# Mutating a minibinder against a MaoC-like protein

A phenylalanine, flanked by a proline and an arginine, marks a loop on the target, a MaoC-like domain-containing protein from Gemmataceae.

Target sequence: MSDETLDFEELDIGREWVSGERVVLADDVGAFADLTGDRNPVHLDPEFARTTPFRRCIAHGLLGLGLAGGLVWDALPVRPVALLGLREWNFRAPIFLGDVIRTRVTVQEKELQGRGRRGVVAWRVEILSQDGRVVQEGVMTMLIPTARRVANGQTTADAA

Starting 91-residue minibinder: MTREEKRRIGEELVSAVRERYPDFKVSYKIDDEGYLIVQVEMPNGRSIYVVLLPSGVYVLWFGFMGPEYATRDFEKAKRDLLKMVERYKNV

The two are predicted to dock like this:
């Protein structure tokens, strides 16, 4: 059994992978606020957050999406050429500081592109909290190398 | 305000929503610090919340965006809740 990567043809519709865990830290939220300028007090001010339905600070929704991107990248059995897009990303529940998240990634759609050297895979991505609840979900589309490209001896160095 | 008064308020808000939107999931709770929190889960997967603060202010919240209305008047809070549900049920 190879520990290397799968190619496009080896990705069966409905097959899934689960990432490792990531603890969402106060420092992550602070860094995201510093980086993006999103300083909404619901993320940063505990006294303000106590007045909200959530009663505690919550992570930025987009921080959750960004962390999912990293978890997906490390979890997939493929080496994507590119992230092409996002479709219908939904924020279903808050992520609290101290929560432990992971992603579940499922092959939803696949379509061969161009001259058959690459294909587009639509991955269903679900962010799960430590209790198994889906807190965010949507679709990430990615360009994936095919067996034709791999079989011809080409390396990832020739991929764009 | 007593815990029993908060229970009556929560029940009345839940009832008002259920009368107009019988298919929506509506509930309330009173947390460990005495906050009354009402949640209306709409079929579109989004929620409207009412939080009754210890100060006696009702704060109305859509999803994760932030508060939209605030009032000390229960009848206005009830009307604003129904207005928000109607406004956002198809978003």
């Amino acid at each position: 059994m190879s520990d290397e990567t799968l190619d496009f043809e080896e990705l069966d519709i409905g097959r899934e992978w689960v990432s490792g865990e990531r603890v969402v830290l106060a420092d992550d939220v602070g860094a995201f606020a510093d980086l993006t300028g999103d300083r909404n007090p619901v993320h940063l001010d505990p006294e303000f957050a106590r007045t909200t339905p959530f009663r505690r600070c919550i992570a930025h929704g987009l921080l959750g999406l960004g962390l999912a991107g990293g978890l997906v990248w490390d979890a997939l059995p493929v080496r994507p050429v590119a992230l092409l897009g996002l479709r219908e990303w939904n924020f279903r529940a808050p992520i609290f500081l101290g929560d432990v998240i992971r992603t579940r990634v499922t092959v939803q759609e696949k379509e061969l592109q161009g001259r058959g050297r690459r294909g587009v895979v639509a991955w269903r991505v679900e962010i799960l909290s430590q209790d198994g609840r889906v807190v965010q979900e949507g679709v990430m589309t990615m360009l994936i190398p095919t067996a034709r490209r791999v079989a011809n001896g080409q390396t990832t160095a020739d991929a764009a | 305000m007593t815990r029993e008064e908060k229970r009556r308020i929560g029940e009345e808000l839940v009832s008002a929503v259920r009368e107009r939107y019988p298919d929506f999931k509506v509930s309330y709770k009173i947390d460990d610090e005495g906050y009354l929190i009402v949640q209306v889960e709409m079929p579109n997967g989004r929620s409207i919340y009412v939080v009754l603060l210890p100060s006696g202010v009702y704060v109305l919240w859509f999803g994760f965006m932030g508060p939209e209305y605030a009032t000390r008047d229960f009848e206005k809070a009830k009307r604003d809740l129904l207005k928000m549900v109607e406004r956002y049920k198809n978003v």

The binder's strands lie against that loop, the target's Pro53, Phe54 and Arg55. All structures and binding effects here are computed, not measured. Each round mutates the running best, initially the starting binder.

## Round 1: Glu33 to Gln, Ile37 to Trp

Is this variant worth synthesizing for tighter binding?

Prediction: No, it probably binds worse. Gln cannot make loop residue Glu33's salt bridges to target Arg50 and Arg55, while Trp may crowd strand 2 against target Pro53. No reliable pose emerges, and either mutation could be responsible.

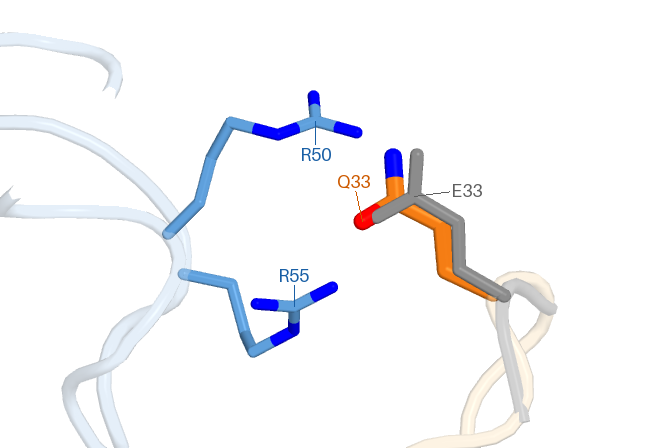
Glu33 to Gln, overlaid on the earlier pose by target Arg50 and Arg55, with the old side chain gray, the new orange and the target blue. Dashes in these pictures mark polar contacts in a single prediction; the discussion ignores those that don't recur across predictions.

## Round 2: Gly63 to Met

True or false: this variant would outperform the running best.

Prediction: True, and it becomes the running best. Gly63, in a loop, has no steady contact, whereas Met brushes target Phe54 and Phe91. A flexible, nonpolar chain plausibly suits those rings.

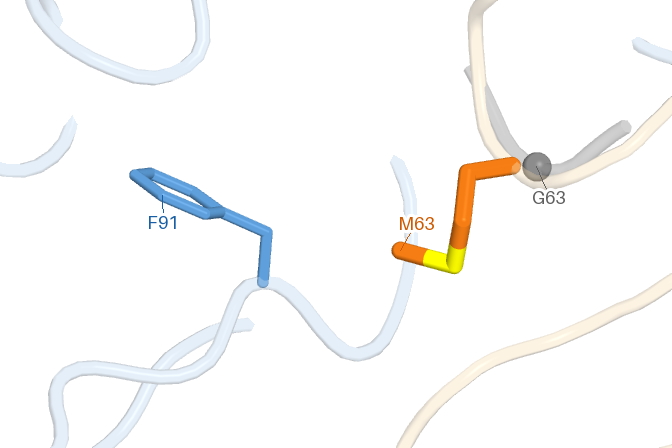
Gly63 to Met, with target Phe91.

## Round 3: Tyr49 to Ala, Met63 to Gln

Would swapping in this variant improve our hit?

Prediction: No, a large setback, with no dependable pose. Ala removes the strand 3 ring resting on target Pro53 and Phe54, and Gln brings a polar group to an aromatic patch. Both plausibly cost nonpolar contact.

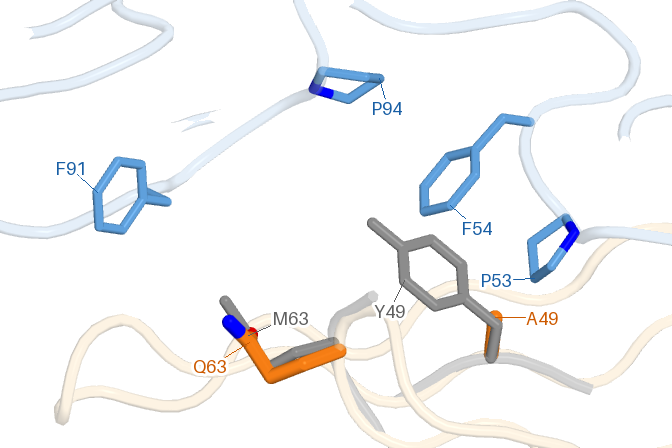
Tyr49 to Ala and Met63 to Gln, with target Pro53, Phe54, Phe91 and Pro94.

## Round 4: Ile37 to Leu, Ser55 to Asp

Is the effect on affinity enhancing, neutral or detrimental?

Prediction: Enhancing, so both carry forward. Ile37 touches target Arg55 in the running best; Leu reaches Pro53 too. Binder position 55 has no steady contact either way. Elsewhere, binder Leu53 gains target Thr51, Trp61 gains Phe54, and Phe64 trades Phe91 for Ile58. Better seating may explain the gain, though neither mutation is isolated.

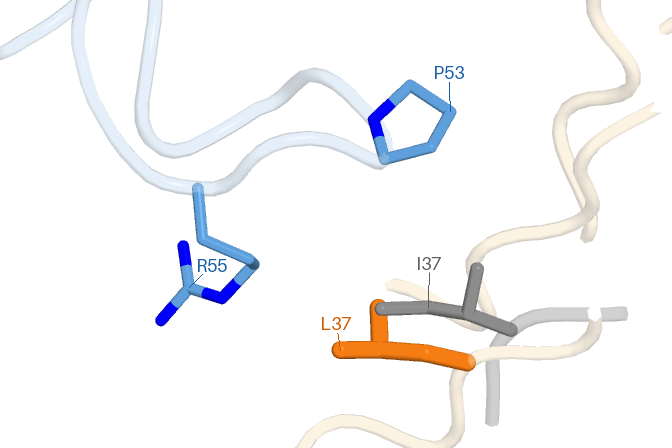
Ile37 to Leu, with target Pro53 and Arg55.

## Round 5: Asp31 to Ser, Glu33 to Gln

I need something at least as good as the running best. Does this clear that bar?

Prediction: No, it falls far short. Asp31, on strand 1, and Glu33 both form salt bridges with target Arg55. Neutralizing them leaves no credible pose, suggesting that this arginine needs acidic partners.

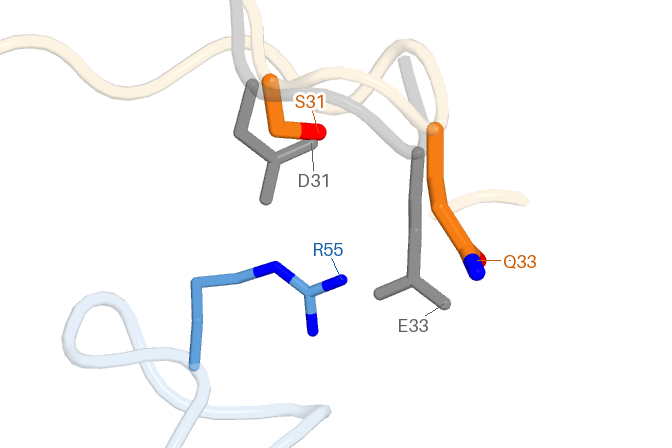
Asp31 to Ser and Glu33 to Gln, overlaid on the earlier pose by target Arg55.

## Round 6: Glu33 to Ala, Tyr49 to Met

After these mutations, does binding go down?

Prediction: Yes, sharply, and the pose becomes uncertain. Ala gives up the salt bridge to target Arg55, while Met lacks Tyr's flat face for target Pro53 and Phe54. The two costs cannot be separated.

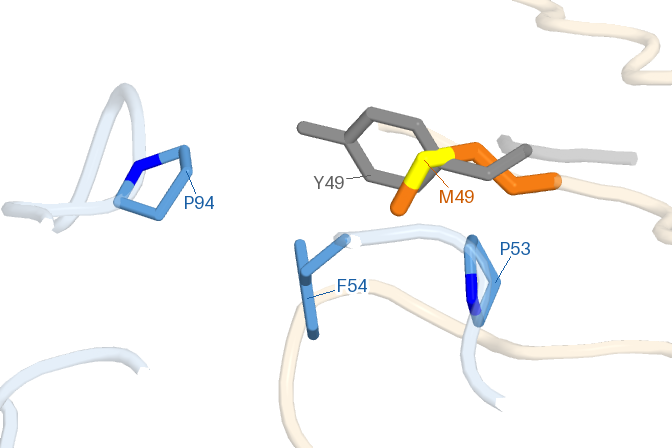
Tyr49 to Met, with target Pro53, Phe54 and Pro94.

## Round 7: Val51 to Asn, Met63 to Phe

Is this pair worth making for a tighter hold?

Prediction: No, it probably binds far worse, and no convincing pose remains. Val51, on strand 3, meets target Pro53, a poor partner for polar Asn. Rigid Phe may also fit badly where Met grazes target Phe54 and Phe91.

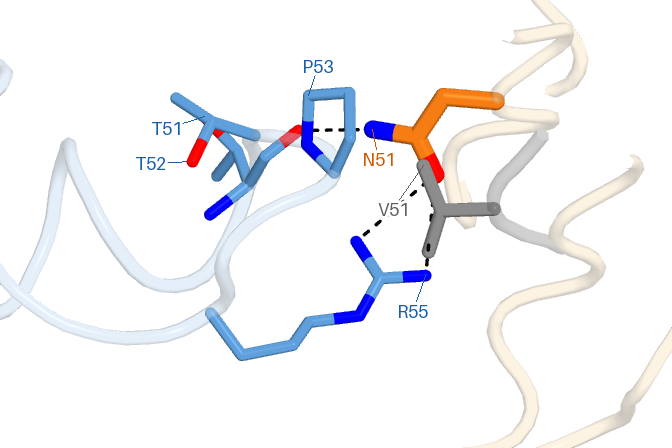
Val51 to Asn, with target Thr51, Thr52, Pro53 and Arg55.

## Round 8: Leu37 to Ile, Phe64 to Asp

True or false: this pair would beat the running best.

Prediction: False, it would underperform. Ile keeps Leu's contacts, but loop residue Phe64 spans target Phe54, Ile58, Ala93 and Pro94, and Asp retains only Phe54. Binder Trp61 also loses Phe54. A charge probably suits this nonpolar hollow poorly, though Ile may contribute.

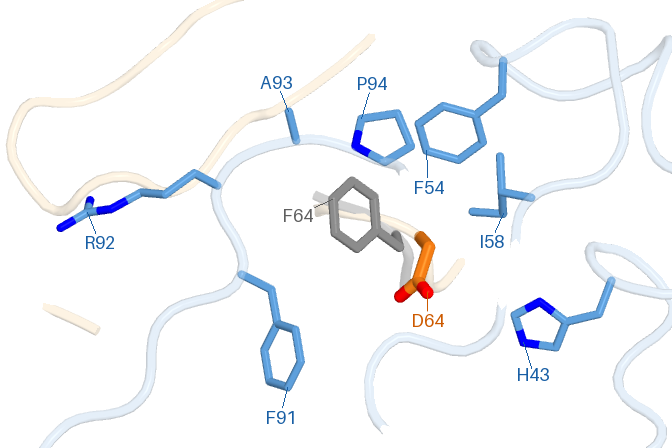
Phe64 to Asp, with target His43, Phe54, Ile58 and Phe91 through Pro94.

## Round 9: Arg46 to Met

Would this replacement improve our hit?

Prediction: No, a major setback. Arg46, on strand 3, hydrogen-bonds to target Asn90, despite lying near the like-charged target Arg92. Met removes that repulsion yet yields no trustworthy pose, so the polar tip may matter more.

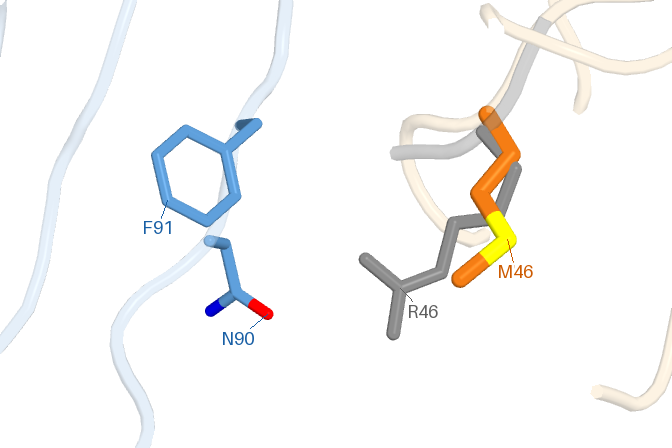
Arg46 to Met, with target Asn90 and Phe91.

## Round 10: Gly45 to Ser, Tyr49 to Phe

How would you classify the effect on affinity?

Prediction: Detrimental. Gly45, on strand 3, skims target Phe91 and Arg92; Ser presses against Arg92 and hydrogen-bonds to it. Phe keeps Tyr's contacts, and binder Phe64 regains target Phe91. These contacts do not explain the decline.

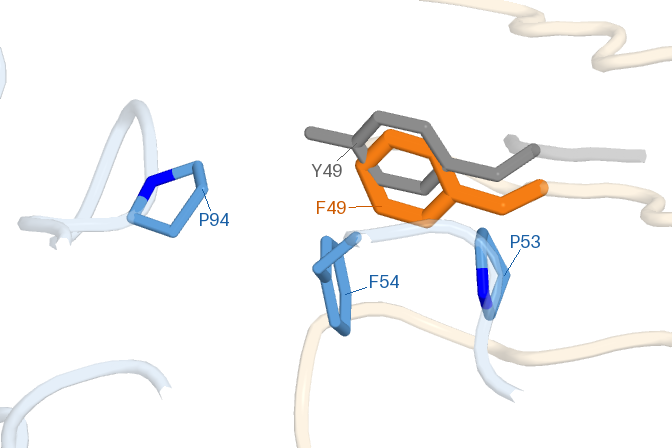
Tyr49 to Phe, with target Pro53, Phe54 and Pro94.

## Round 11: Leu37 to Val

Does this variant at least match the running best?

Prediction: No, it falls short. Val still touches target Pro53 and Arg55, but its shorter chain presumably fills the space less snugly.

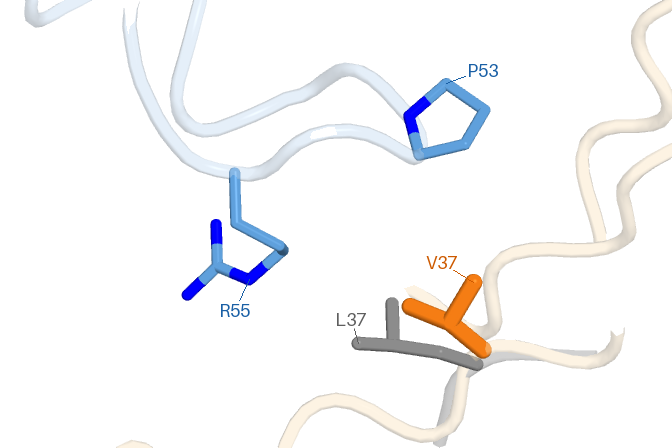
Leu37 to Val, with target Pro53 and Arg55.

## Round 12: Asn44 to Ser, Gly45 to Asp

Does binding drop after this pair?

Prediction: Yes, steeply. Loop residue Asn44 makes a backbone hydrogen bond with target Arg92, which Ser merely grazes. Asp adds packing and a salt bridge to that arginine, evidently without compensating. Both replacements of Gly45 accompany losses, so glycine's backbone freedom may matter, though neither comes alone.

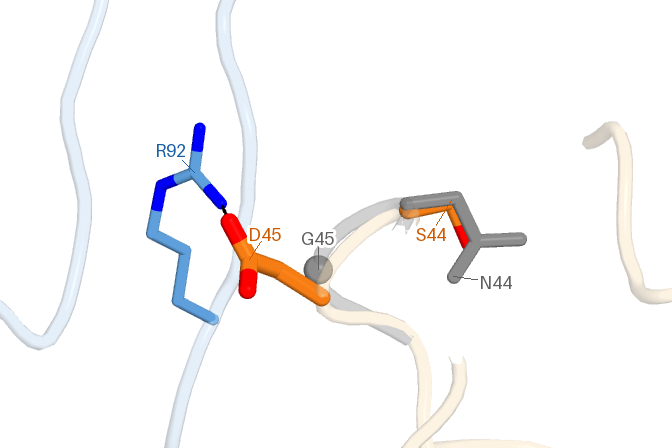
Asn44 to Ser and Gly45 to Asp, with target Arg92.

## Round 13: Pro43 to Ser, Asp80 to Leu

Is this variant worth synthesizing?

Prediction: Yes, it likely binds better, and both mutations are kept. Neither position, in a loop and helix 2 respectively, contacts the target steadily before or after. Any explanation would be indirect, perhaps involving the binder's own fold.

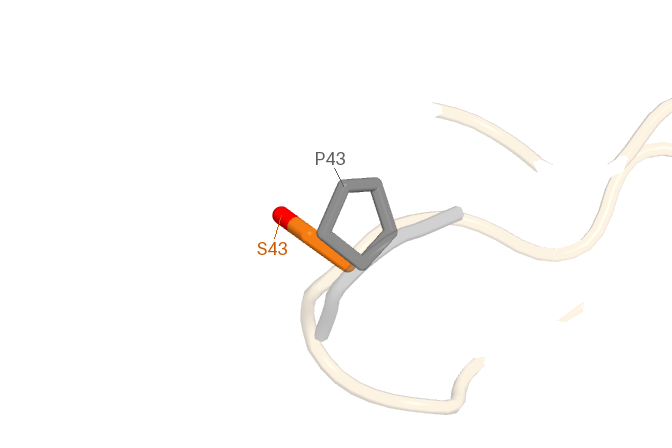
Pro43 to Ser, with no target residue close enough to draw.

## Round 14: Met65 to Glu, Lys83 to Glu

True or false: this variant would bind better than the running best.

Prediction: True, and it takes over as the running best. Met65, in a loop, only brushes target Asn40; Glu hydrogen-bonds to it, including through backbone, despite the nearby negative charge of target Asp38. Binder Trp61 gains target Val42 and Phe48. Position 83, on helix 2, stays out of contact, making Glu65 the likelier, but unproven, contributor.

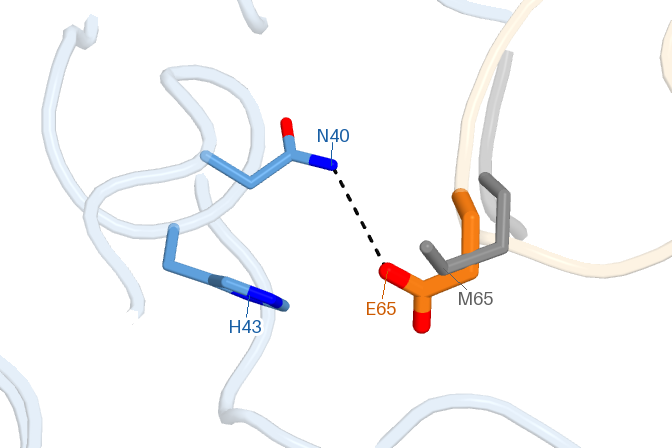
Met65 to Glu, with target Asn40 and His43.

## Round 15: Glu33 to Leu, Arg46 to Lys

Would switching to this variant be an improvement?

Prediction: No, a large step back, with no reliable pose. Leu cannot form salt bridges with target Arg50 and Arg55. Lys preserves the charge of Arg46, which now only skims target Asn90, but offers fewer ways to hydrogen-bond. Either could hurt.

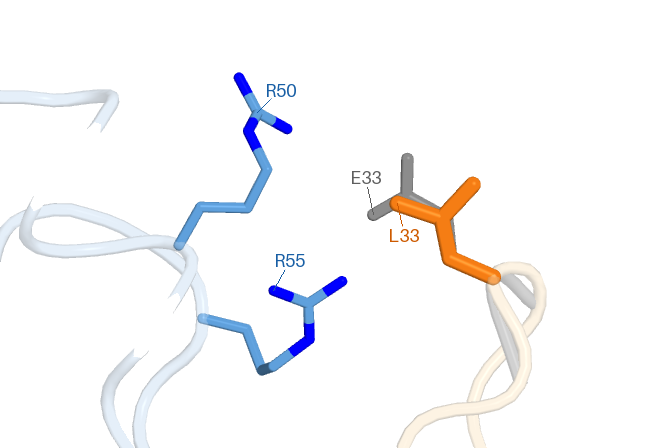
Glu33 to Leu, overlaid on the earlier pose by target Arg50 and Arg55.

## Round 16: Glu33 to Asp, Tyr35 to Phe

Enhancing, neutral or detrimental for affinity?

Prediction: Detrimental. Asp keeps both salt bridges, and Phe, on strand 2, lies against target Arg55 as Tyr does. Binder Trp61 loses target Val42, however. The shorter acid or the missing hydroxyl may shift the fit.

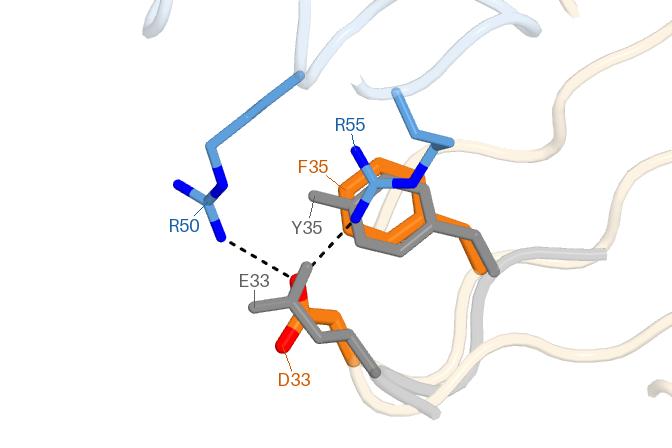
Glu33 to Asp and Tyr35 to Phe, with target Arg50 and Arg55.

## Round 17: Glu33 to Ser

Is this variant at least as good as the running best?

Prediction: No, it binds less well. Ser loses both salt bridges and only grazes target Arg55. As a lone mutation, it gives the clearest evidence for a long acidic side chain here.

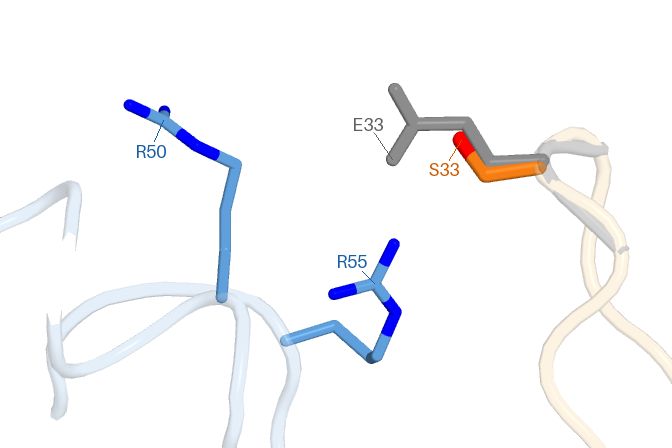
Glu33 to Ser, with target Arg50 and Arg55.

## Round 18: Leu37 to Thr, Glu65 to Met

Does binding weaken with these mutations?

Prediction: Yes, greatly. Thr keeps target Pro53 but loses Arg55, and Met abandons the hydrogen bonds to target Asn40. Binder Val51 loses target Thr52, while Trp61 loses Val42 and Phe48, suggesting a broadly loosened interface.

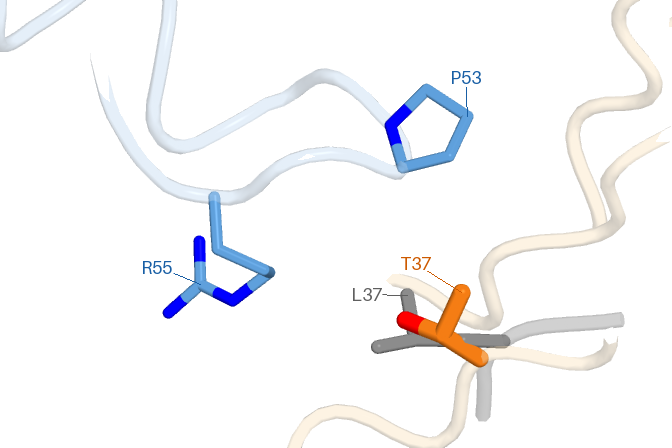
Leu37 to Thr, with target Pro53 and Arg55.

## What does this target want?

The best design overall comes from round 14 and is predicted to bind far better than the start, with a confidently modelled interface. It carries Ile37 to Leu, Pro43 to Ser, Ser55 to Asp, Gly63 to Met, Met65 to Glu, Asp80 to Leu and Lys83 to Glu.

Final sequence: MTREEKRRIGEELVSAVRERYPDFKVSYKIDDEGYLLVQVEMSNGRSIYVVLLPDGVYVLWFMFEGPEYATRDFEKAKRLLLEMVERYKNV

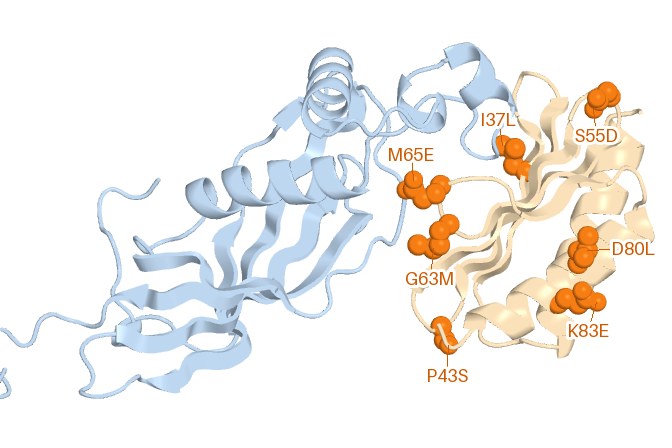
The final complex, with the target pale blue, the binder pale orange and changed side chains as orange spheres.

The predictions favor acids at binder positions 31 and 33, with Glu33 bridging target Arg50 and Arg55, and Tyr35 and Leu37 alongside Arg55. They favor nonpolar cover over target Pro53 and Phe54 from binder Tyr49, Val51 and Trp61, extended toward target Phe91 by Met63 and Phe64. At the edge, they favor Glu65 hydrogen-bonding to target Asn40, and keeping binder Asn44, Gly45 and Arg46.

They disfavor neutralizing the acids, shortening Leu37, putting polar groups into the nonpolar patch, and pursuing target Arg92 from binder position 45. Most of these preferences rest on paired mutations; those at binder positions 33, 37, 46 and 63 also have support from single changes.